User: What is the target, and where does the binder sit?

Expert: The target is phosphoribosylglycinamide formyltransferase 1, an enzyme of purine synthesis. The site is a strand with neighbouring helices and loops, and the 94-residue minibinder lays its fourth strand alongside that strand. All structures and binding effects discussed here are computed predictions rather than measurements.

User: The target sequence is: MSDELERQQIDLICLAGFMRILSEGFVRRWKGRLINIHPALLPKHKGVHAPRQALEAGDTESGCTVHYVDEGVDTGAIILQQSVPILANDTEETLTERIHRAEHATFPRALRLVANGLVSLGADGKVLWH

The starting binder is: RDDDDDYVPLSPPVARDGSLFVTFEYRTPNGPIRILFMFGNYDDDDDDDRRRRYAEVRVRRGDNGELRIEIRYSRDRDDDDDFYEYELTFVFVR

A model of the two together, with the target as the first chain:
């Protein structure tokens, strides 16, 4: 996998709706060049079914988070977040759709920051702003 | 309006192991970079979530120089009646 991507000269990997566990070797090789968007206001509601978790927790807001990927599940350094309200009659489906709309604005902004070198992942695992 | 700018898919979308791979070139003031998007499976807790997602990708340049990456994907290519269209639009503004 990684060898093929390097032959293609891939500089940045973006994960969206990605539920598979990446190997530790892959994550290490792409550290600082691998970002994900998660449908929660991390560190809340890590893992699968995050909109469902927020509803079941009785939260009044949810959202999305763009973060660097590390070896943990949804634990890497946060680049950007966007909140959305949870409405009284929301279902998992309606909340998920509202979160997806926020992702449409948030992910491109985060991607632009990373692609233009305005942010990077520091050696201490924190986001550096330039 | 025109979609012939610096943003074209470098290859057709590739489906592999329940993931969709889409590659773009993005030009920055410091030169081009190549970006890979990886879309995973549905957010579904059923054991039959091994179905692949299929996507249409459009890369467009707006009149103000913004870049739009529109990704529409579905749960199952073999069943048009169950086709879910999620449109993920990434807008890069200079």
């Amino acid at each position: 996998m990684s060898d093929e991507l390097e032959r293609q000269q891939i500089d940045l990997i973006c994960l969206a709706g990605f539920m598979r566990i990446l190997s530790e070797g892959f994550v290490r090789r792409w550290k600082g060049r691998l970002i994900n968007i998660h449908p929660a206001l991390l560190p809340k509601h890590k893992g699968v079914h995050a909109p469902r978790q927020a509803l079941e927790a009785g939260d009044t807001e949810s959202g999305c988070t763009v973060h660097y990927v590390d070896e943990g599940v949804d634990t890497g350094a946060i680049i950007l977040q966007q909140s959305v309200p949870i409405l009284a009659n929301d279902t998992e489906e309606t909340l998920t759709e509202r979160i997806h709309r926020a992702e449409h604005a948030t992910f491109p902004r985060a991607l632009r920051l990373v692609a233009n070198g305005l942010v990077s992942l520091g050696a201490d695992g924190k986001v550096l702003w330039h | 309006r025109d979609d012939d700018d610096d943003y074209v898919p470098l290859s057709p979308p590739v489906a592999r192991d329940g993931s969709l791979f889409v590659t773009f070139e993005y030009r920055t003031p410091n030169g081009p970079i190549r970006i890979l998007f990886m879309f995973g499976n549905y957010d579904d807790d059923d054991d039959d979530d091994r179905r692949r997602r299929y996507a249409e990708v459009r890369v467009r340049r707006g009149d103000n120089g913004e870049l739009r990456i529109e990704i529409r994907y579905s749960r199952d290519r073999d069943d048009d009646d169950d086709f879910y269209e999620y449109e993920l639009t990434f807008v890069f503004v200079r």

What holds them together?

Expert: Binder Arg34, Leu36, Met38 and Gly40 form backbone hydrogen bonds with target Asp11, Leu12, Cys14 and Ala16. Binder Tyr26, Ile33, Ile35, Phe37, Phe90 and Phe92 rest against the target helix bearing Phe107, Leu111 and Ala115.

User: In the binder, would you expect leucine in place of Phe37, threonine in place of Val91 and leucine in place of Phe92 to destabilise the complex?

Expert: No, stability likely stays the same, so the starting design remains the current lead. Binder Leu37 keeps target Cys14 but loses Leu111, binder Leu92 leaves the helix, and position 91 stays peripheral. Binder Arg16 also loses its salt bridge to target Glu4. These losses leave the even result unexplained.

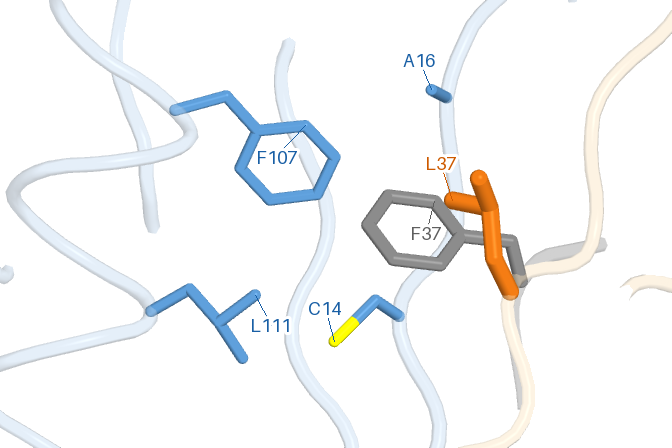
Leucine in place of Phe37, old side chain gray and new orange, with target Cys14, Ala16, Phe107 and Leu111 in blue. Each close-up shows one of several predicted models, with close polar atoms joined by dashes; the discussion ignores those that don't recur across predictions.

User: With serine in place of Asn41, histidine in place of Tyr42 and threonine in place of Asp44, should the design keep, gain or lose binding?

Expert: It is likely to keep it. These binder loop positions at most graze the target, mainly around its Met19, before and after.

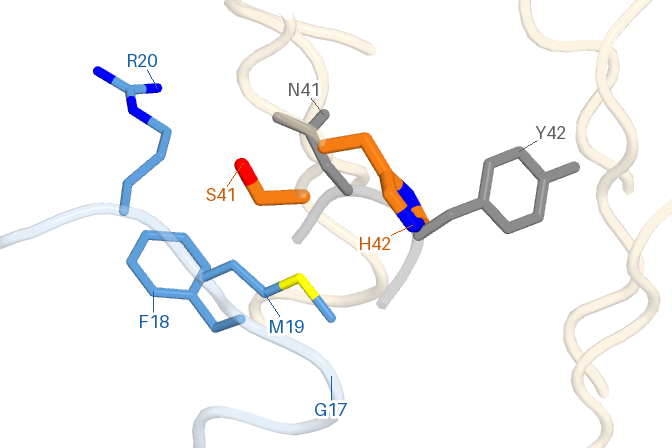
Serine in place of Asn41 and histidine in place of Tyr42, with target Gly17 through Arg20.

User: Classify glutamate in place of Val93: enhancing, neutral or detrimental for affinity?

Expert: Enhancing, by prediction, and this design becomes the current lead. Binder Val93 has a backbone hydrogen bond to target Arg112, whereas the glutamate in this terminal loop has no lasting contact. The contacts do not explain the gain.

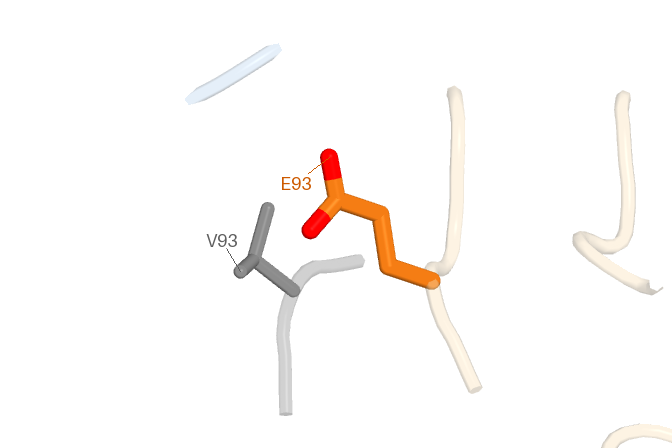
Glutamate in place of Val93, with the old binder overlaid on the new pose and no target residue close enough to draw.

User: Does glutamine in place of Phe37 give a better binder than the current lead?

Expert: No, they are predicted to be on par. In the lead, this fourth-strand ring touches target Ala16 and Phe107. Glutamine instead lies against target Cys14 and hydrogen-bonds to its backbone, perhaps offsetting the lost packing.

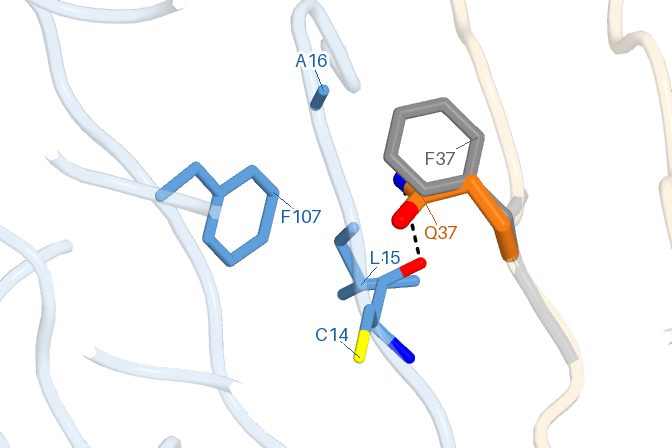
Glutamine in place of Phe37, with target Cys14, Leu15, Ala16 and Phe107.

User: Would aspartate in place of Glu85 destabilise the complex?

Expert: No, stability is likely unchanged. The substitution shortens a binder loop side chain while keeping its charge, and neither version steadily touches the target.

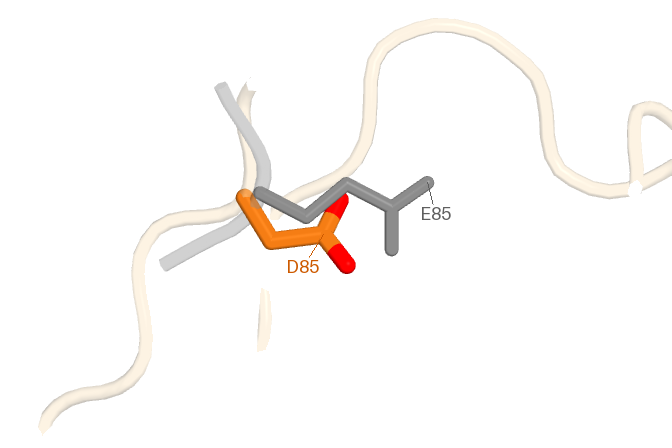
Aspartate in place of Glu85, with no target residue near enough to show.

User: Is binding kept, gained or lost with glutamate in place of Tyr26?

Expert: The design is likely to lose binding. Tyr26, on the binder's third strand, lies against target Arg112 and Ala115, while glutamate holds neither. Binder Thr89 also loses its backbone hydrogen bond to target His104, and binder Phe92 leaves target Pro108. Despite the nearby arginine, nonpolar surface seems more useful here than negative charge.

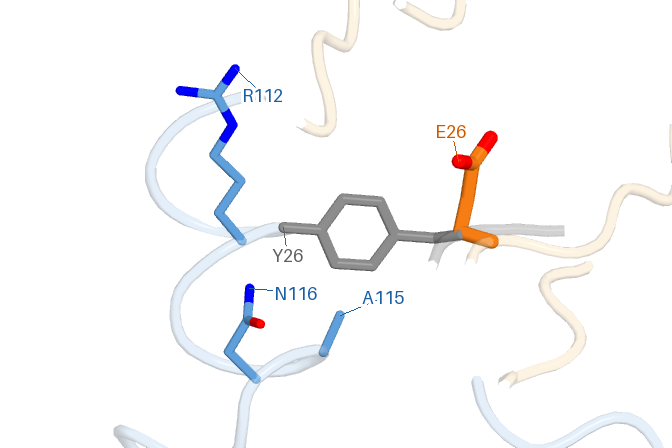
Glutamate in place of Tyr26, with target Arg112, Ala115 and Asn116.

User: How would you classify tryptophan in place of Arg34 together with valine in place of Asp79?

Expert: Detrimental to predicted affinity. Tryptophan preserves the strand pairing, but gives up arginine's hydrogen bond to the backbone of target Gln8 and its contact with target Gln9. Binder position 79 stays off the interface. Losing arginine's long, flexible donor may be the cost, though the substitutions are not separated.

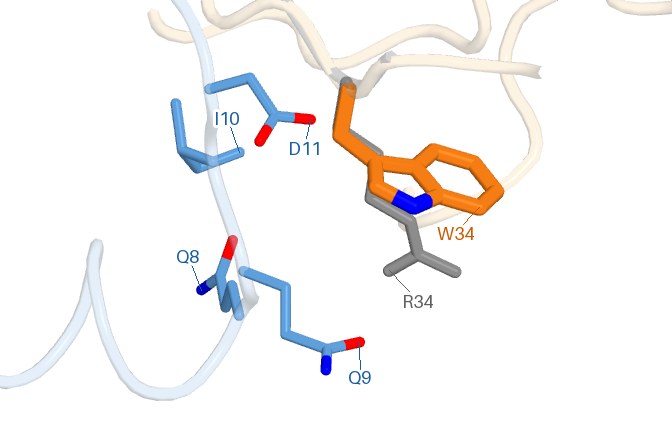
Tryptophan in place of Arg34, with target Gln8 through Asp11.

User: Does valine in place of Phe21, plus glutamine in place of Arg34, beat the current lead?

Expert: No, it is predicted to be a poorer binder. The smaller valine loses the ring's contact with target Met1, and glutamine, like tryptophan, misses the bond to target Gln8. Binder Leu36 also loses target Leu5 and Ile13. This again suggests a role for arginine's reach, but either substitution could be responsible.

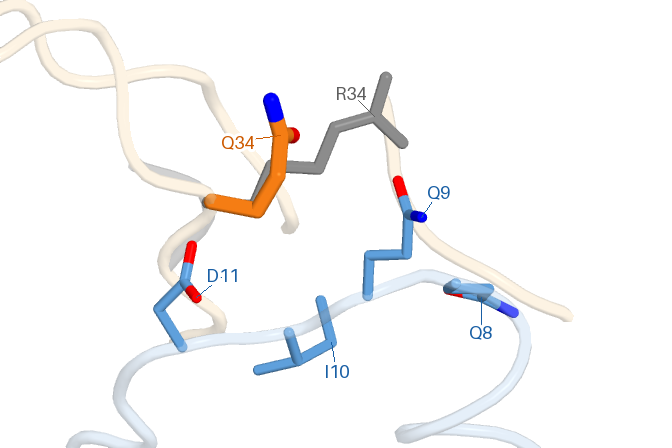
Glutamine in place of Arg34, with target Gln8 through Asp11.

User: Would you expect arginine in place of Asp5, aspartate in place of Tyr26 and leucine in place of Phe92 to destabilise the complex?

Expert: Yes, it is likely destabilised. Binder Asp26 only brushes target Ala115, and binder Leu92 gives up target Pro108 and Leu111, while position 5 stays unengaged. Binder Thr28 gains target Ala115, but binder Phe37 loses target Ala16. Since Leu92 appears earlier in a neutral design, the acid at 26 is the likelier cause.

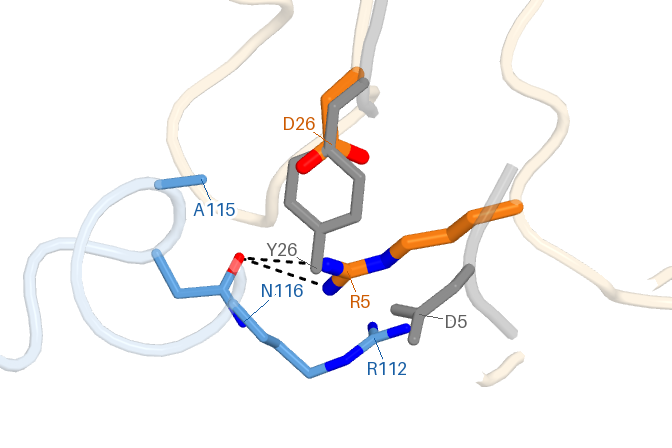
Aspartate in place of Tyr26 and arginine in place of Asp5, with target Arg112, Ala115 and Asn116.

User: Should histidine in place of Ile33 keep, gain or lose binding?

Expert: It is likely to lose binding. Both fourth-strand residues touch target Asp11 and Ala115, and histidine adds hydrogen bonds to the former and the latter's backbone. Contacts alone do not explain the loss; possibly the new bonds fail to repay stripping water from a polar ring.

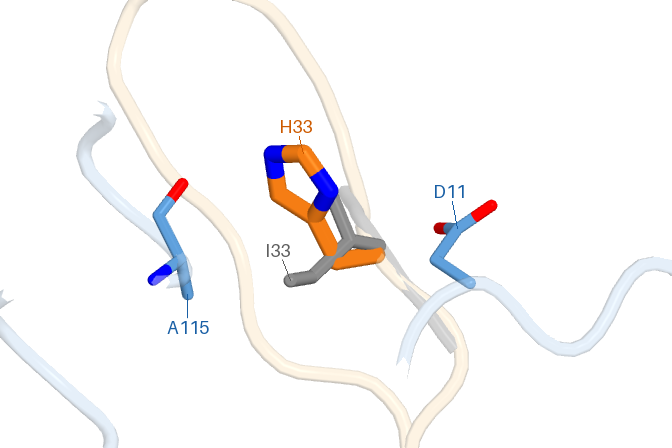
Histidine in place of Ile33, with target Asp11 and Ala115.

User: Classify the combination of leucine in place of Tyr26, valine in place of Ile35 and arginine in place of Phe90.

Expert: Neutral for modelled affinity, so the current lead stays. The pose shifts: binder Leu26 meets target Leu111 and Arg112, binder Val35 retains target Leu111, and binder Arg90 loses the ring's contact with target Phe107. New contacts, including a salt bridge from binder Asp6 to target Arg112, may balance the losses.

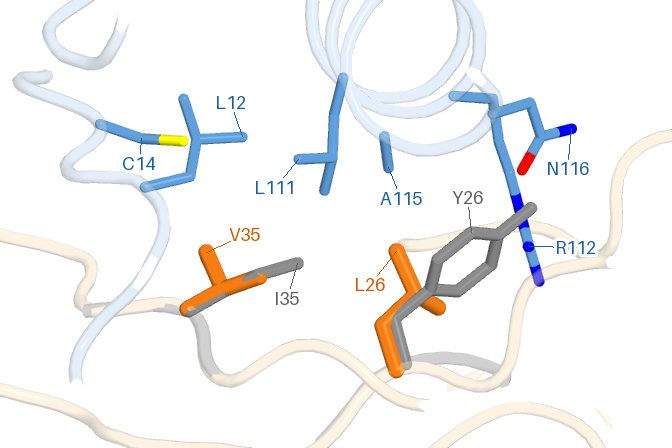
Leucine in place of Tyr26 and valine in place of Ile35, with target residues including Leu12, Leu111, Arg112 and Ala115.

User: Is the binder better with proline in place of Asn41, isoleucine in place of Thr89 and tryptophan in place of Phe90?

Expert: Yes, it is predicted to bind better, and all three join Glu93 in the current lead. Where binder Phe90 touches only target Phe107, the larger tryptophan also reaches target Ala16, Glu103 and His104. Proline settles against target Met19 and Arg20, where asparagine only skims target Gly17. Isoleucine keeps the backbone bond to target His104, and binder Ser19 gains a hydrogen bond to target Arg20. Broader packing plausibly helps, though no substitution is isolated.

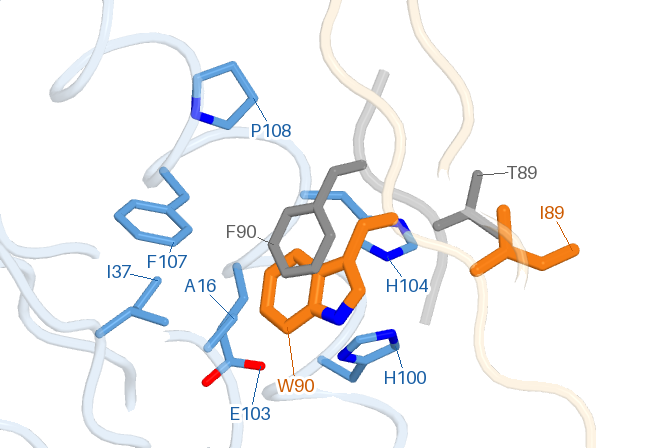
Tryptophan in place of Phe90 and isoleucine in place of Thr89, with target residues including Ala16, Glu103, His104 and Phe107.

User: Would methionine in place of Ile35, with leucine in place of both Ile89 and Val91, destabilise the complex?

Expert: Yes, that is likely. Binder Met35 keeps target Leu12 but loses Leu111, and binder Leu89 loses the backbone bond to target His104, although binder Leu91 now leans on that histidine. Each substitution removes a beta-branched residue from a strand, so weaker strand preference may also contribute.

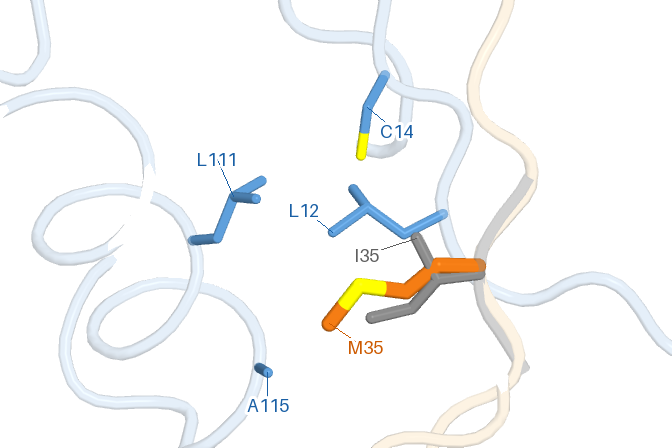
Methionine in place of Ile35, with target Leu12, Cys14, Leu111 and Ala115.

User: With asparagine in place of Ser19 and proline in place of Asp44, is binding kept, gained or lost?

Expert: Likely gained, and both enter the current lead. Binder position 19 trades its hydrogen bond to target Arg20 for packing against target Phe18, while loop position 44 remains without steady contact. Binder Trp90 now reaches target Ile37, and binder Glu93 pairs backbones with target His104. Binder Gly40 bonds to target Ala16 and releases target Gly17 and Met19. The benefit may come from this wider resettling, through either substitution.

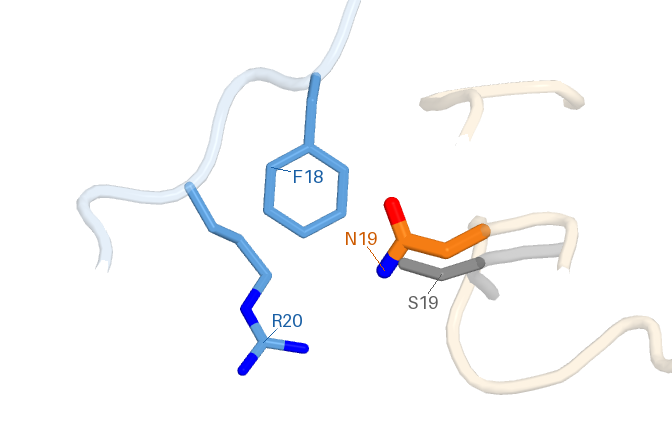
Asparagine in place of Ser19, with target Phe18 and Arg20.

User: Is lysine in place of Arg94 enhancing, neutral or detrimental?

Expert: It is expected to be neutral and is not carried forward. The binder's end residue stays positive and only grazes target Arg112 either way.

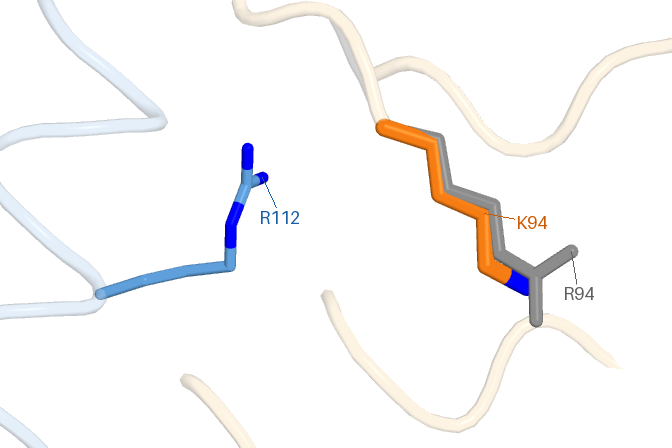
Lysine in place of Arg94, with target Arg112.

User: Does lysine in place of Asp5, with arginine in place of Asn30, improve on the current lead?

Expert: No, predicted binding is poorer. Neither binder loop position steadily contacts the target before or after, though binder Thr28 loses target Ala115. Added positive charge might matter, but the contacts offer little explanation.

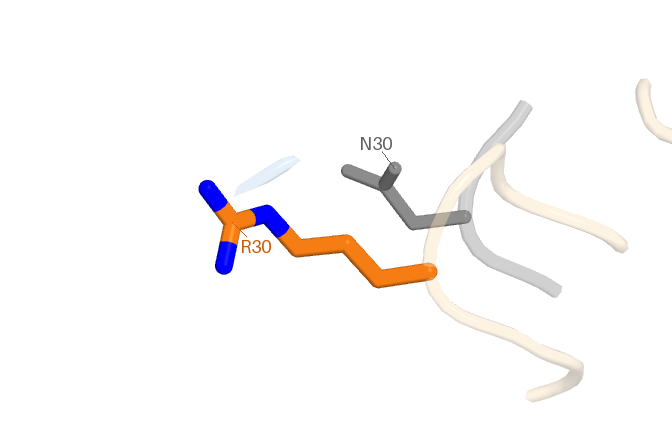
Arginine in place of Asn30, with no target residue within drawing range.

User: Would you expect arginine in place of Tyr86 to destabilise the complex?

Expert: Yes, and the predicted loss is large. Neither the lead's tyrosine nor the arginine has a steady target contact from this loop. Elsewhere, binder Phe24 and Tyr26 lose target Leu111, and Tyr26 also loses target Arg112. New bonds to target Met19 and Arg20 apparently cannot compensate. The effect seems indirect, perhaps through the binder's own fold.

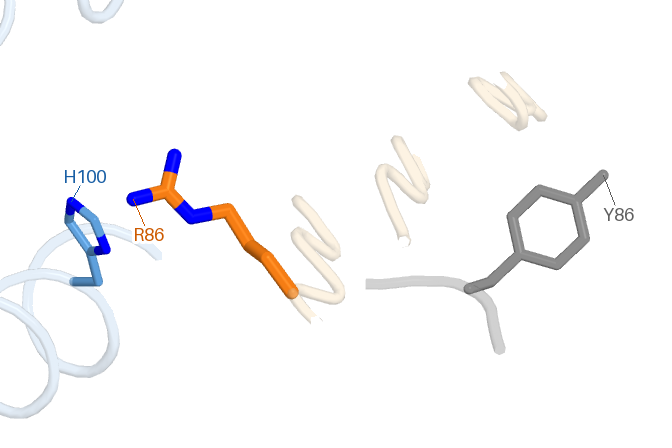
Arginine in place of Tyr86, with target His100 and the old binder overlaid on the new pose.

User: Should leucine in place of Tyr26, isoleucine in place of Leu36 and aspartate in place of Glu93 keep, gain or lose binding?

Expert: The design is likely to lose binding. Binder Leu26 only skims the helix where tyrosine covers target Leu111, Arg112 and Ala115. Binder Asp93 exchanges target His104 and Ala105 for a backbone bond to target Arg112, while binder Ile36 preserves leucine's contacts. Binder Phe37 and Gly40 also lose target Ala16. Reduced helix packing is a plausible cause, but the substitutions cannot be separated.

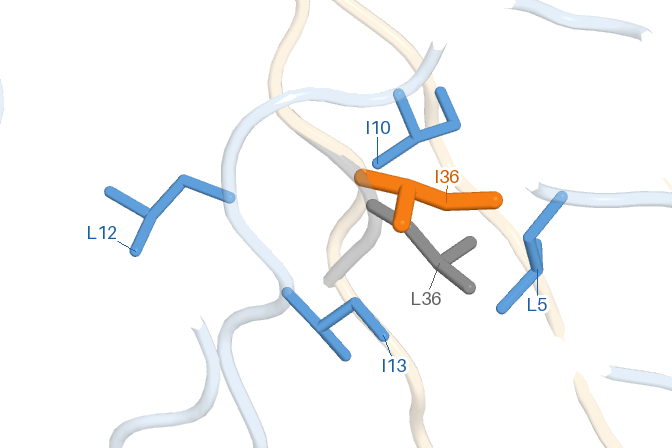
Isoleucine in place of Leu36, with target Leu5, Ile10, Leu12 and Ile13.

User: Which design is best overall?

Expert: The binder carrying Asn19, Pro41, Pro44, Ile89, Trp90 and Glu93, which is predicted to bind far better than the start, with a confidently modelled interface. Its sequence is: RDDDDDYVPLSPPVARDGNLFVTFEYRTPNGPIRILFMFGPYDPDDDDDRRRRYAEVRVRRGDNGELRIEIRYSRDRDDDDDFYEYELIWVFER

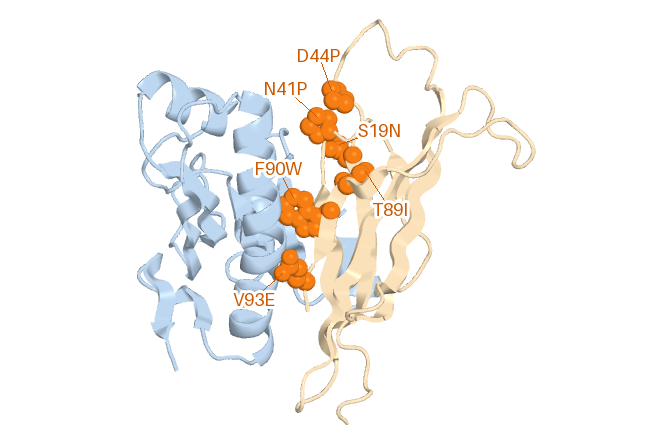
The whole final complex, target pale blue and binder pale orange, with side chains that differ from the start as orange spheres.

User: What does this target want from a binder?

Expert: The predictions favor backbone pairing along binder positions 34 to 40, with nonpolar Leu36 and Met38 against the target strand and Arg34 reaching the backbone of target Gln8. They also favor nonpolar or aromatic side chains at binder positions 26, 33 and 35, covering target Leu111 and Ala115. The best design adds a broad tryptophan at 90 between the target's strand and helix, Asn19, and loop prolines at 41 and 44, all supported only in combinations. Glutamate at 93 is favored on its own.

In the binder, they argue against acids at 26, histidine at 33, arginine at 86 and probably replacing Arg34, while position 37 tolerates glutamine. Extra hydrogen bonds need not improve predicted binding, and a residue without steady target contact can still matter greatly.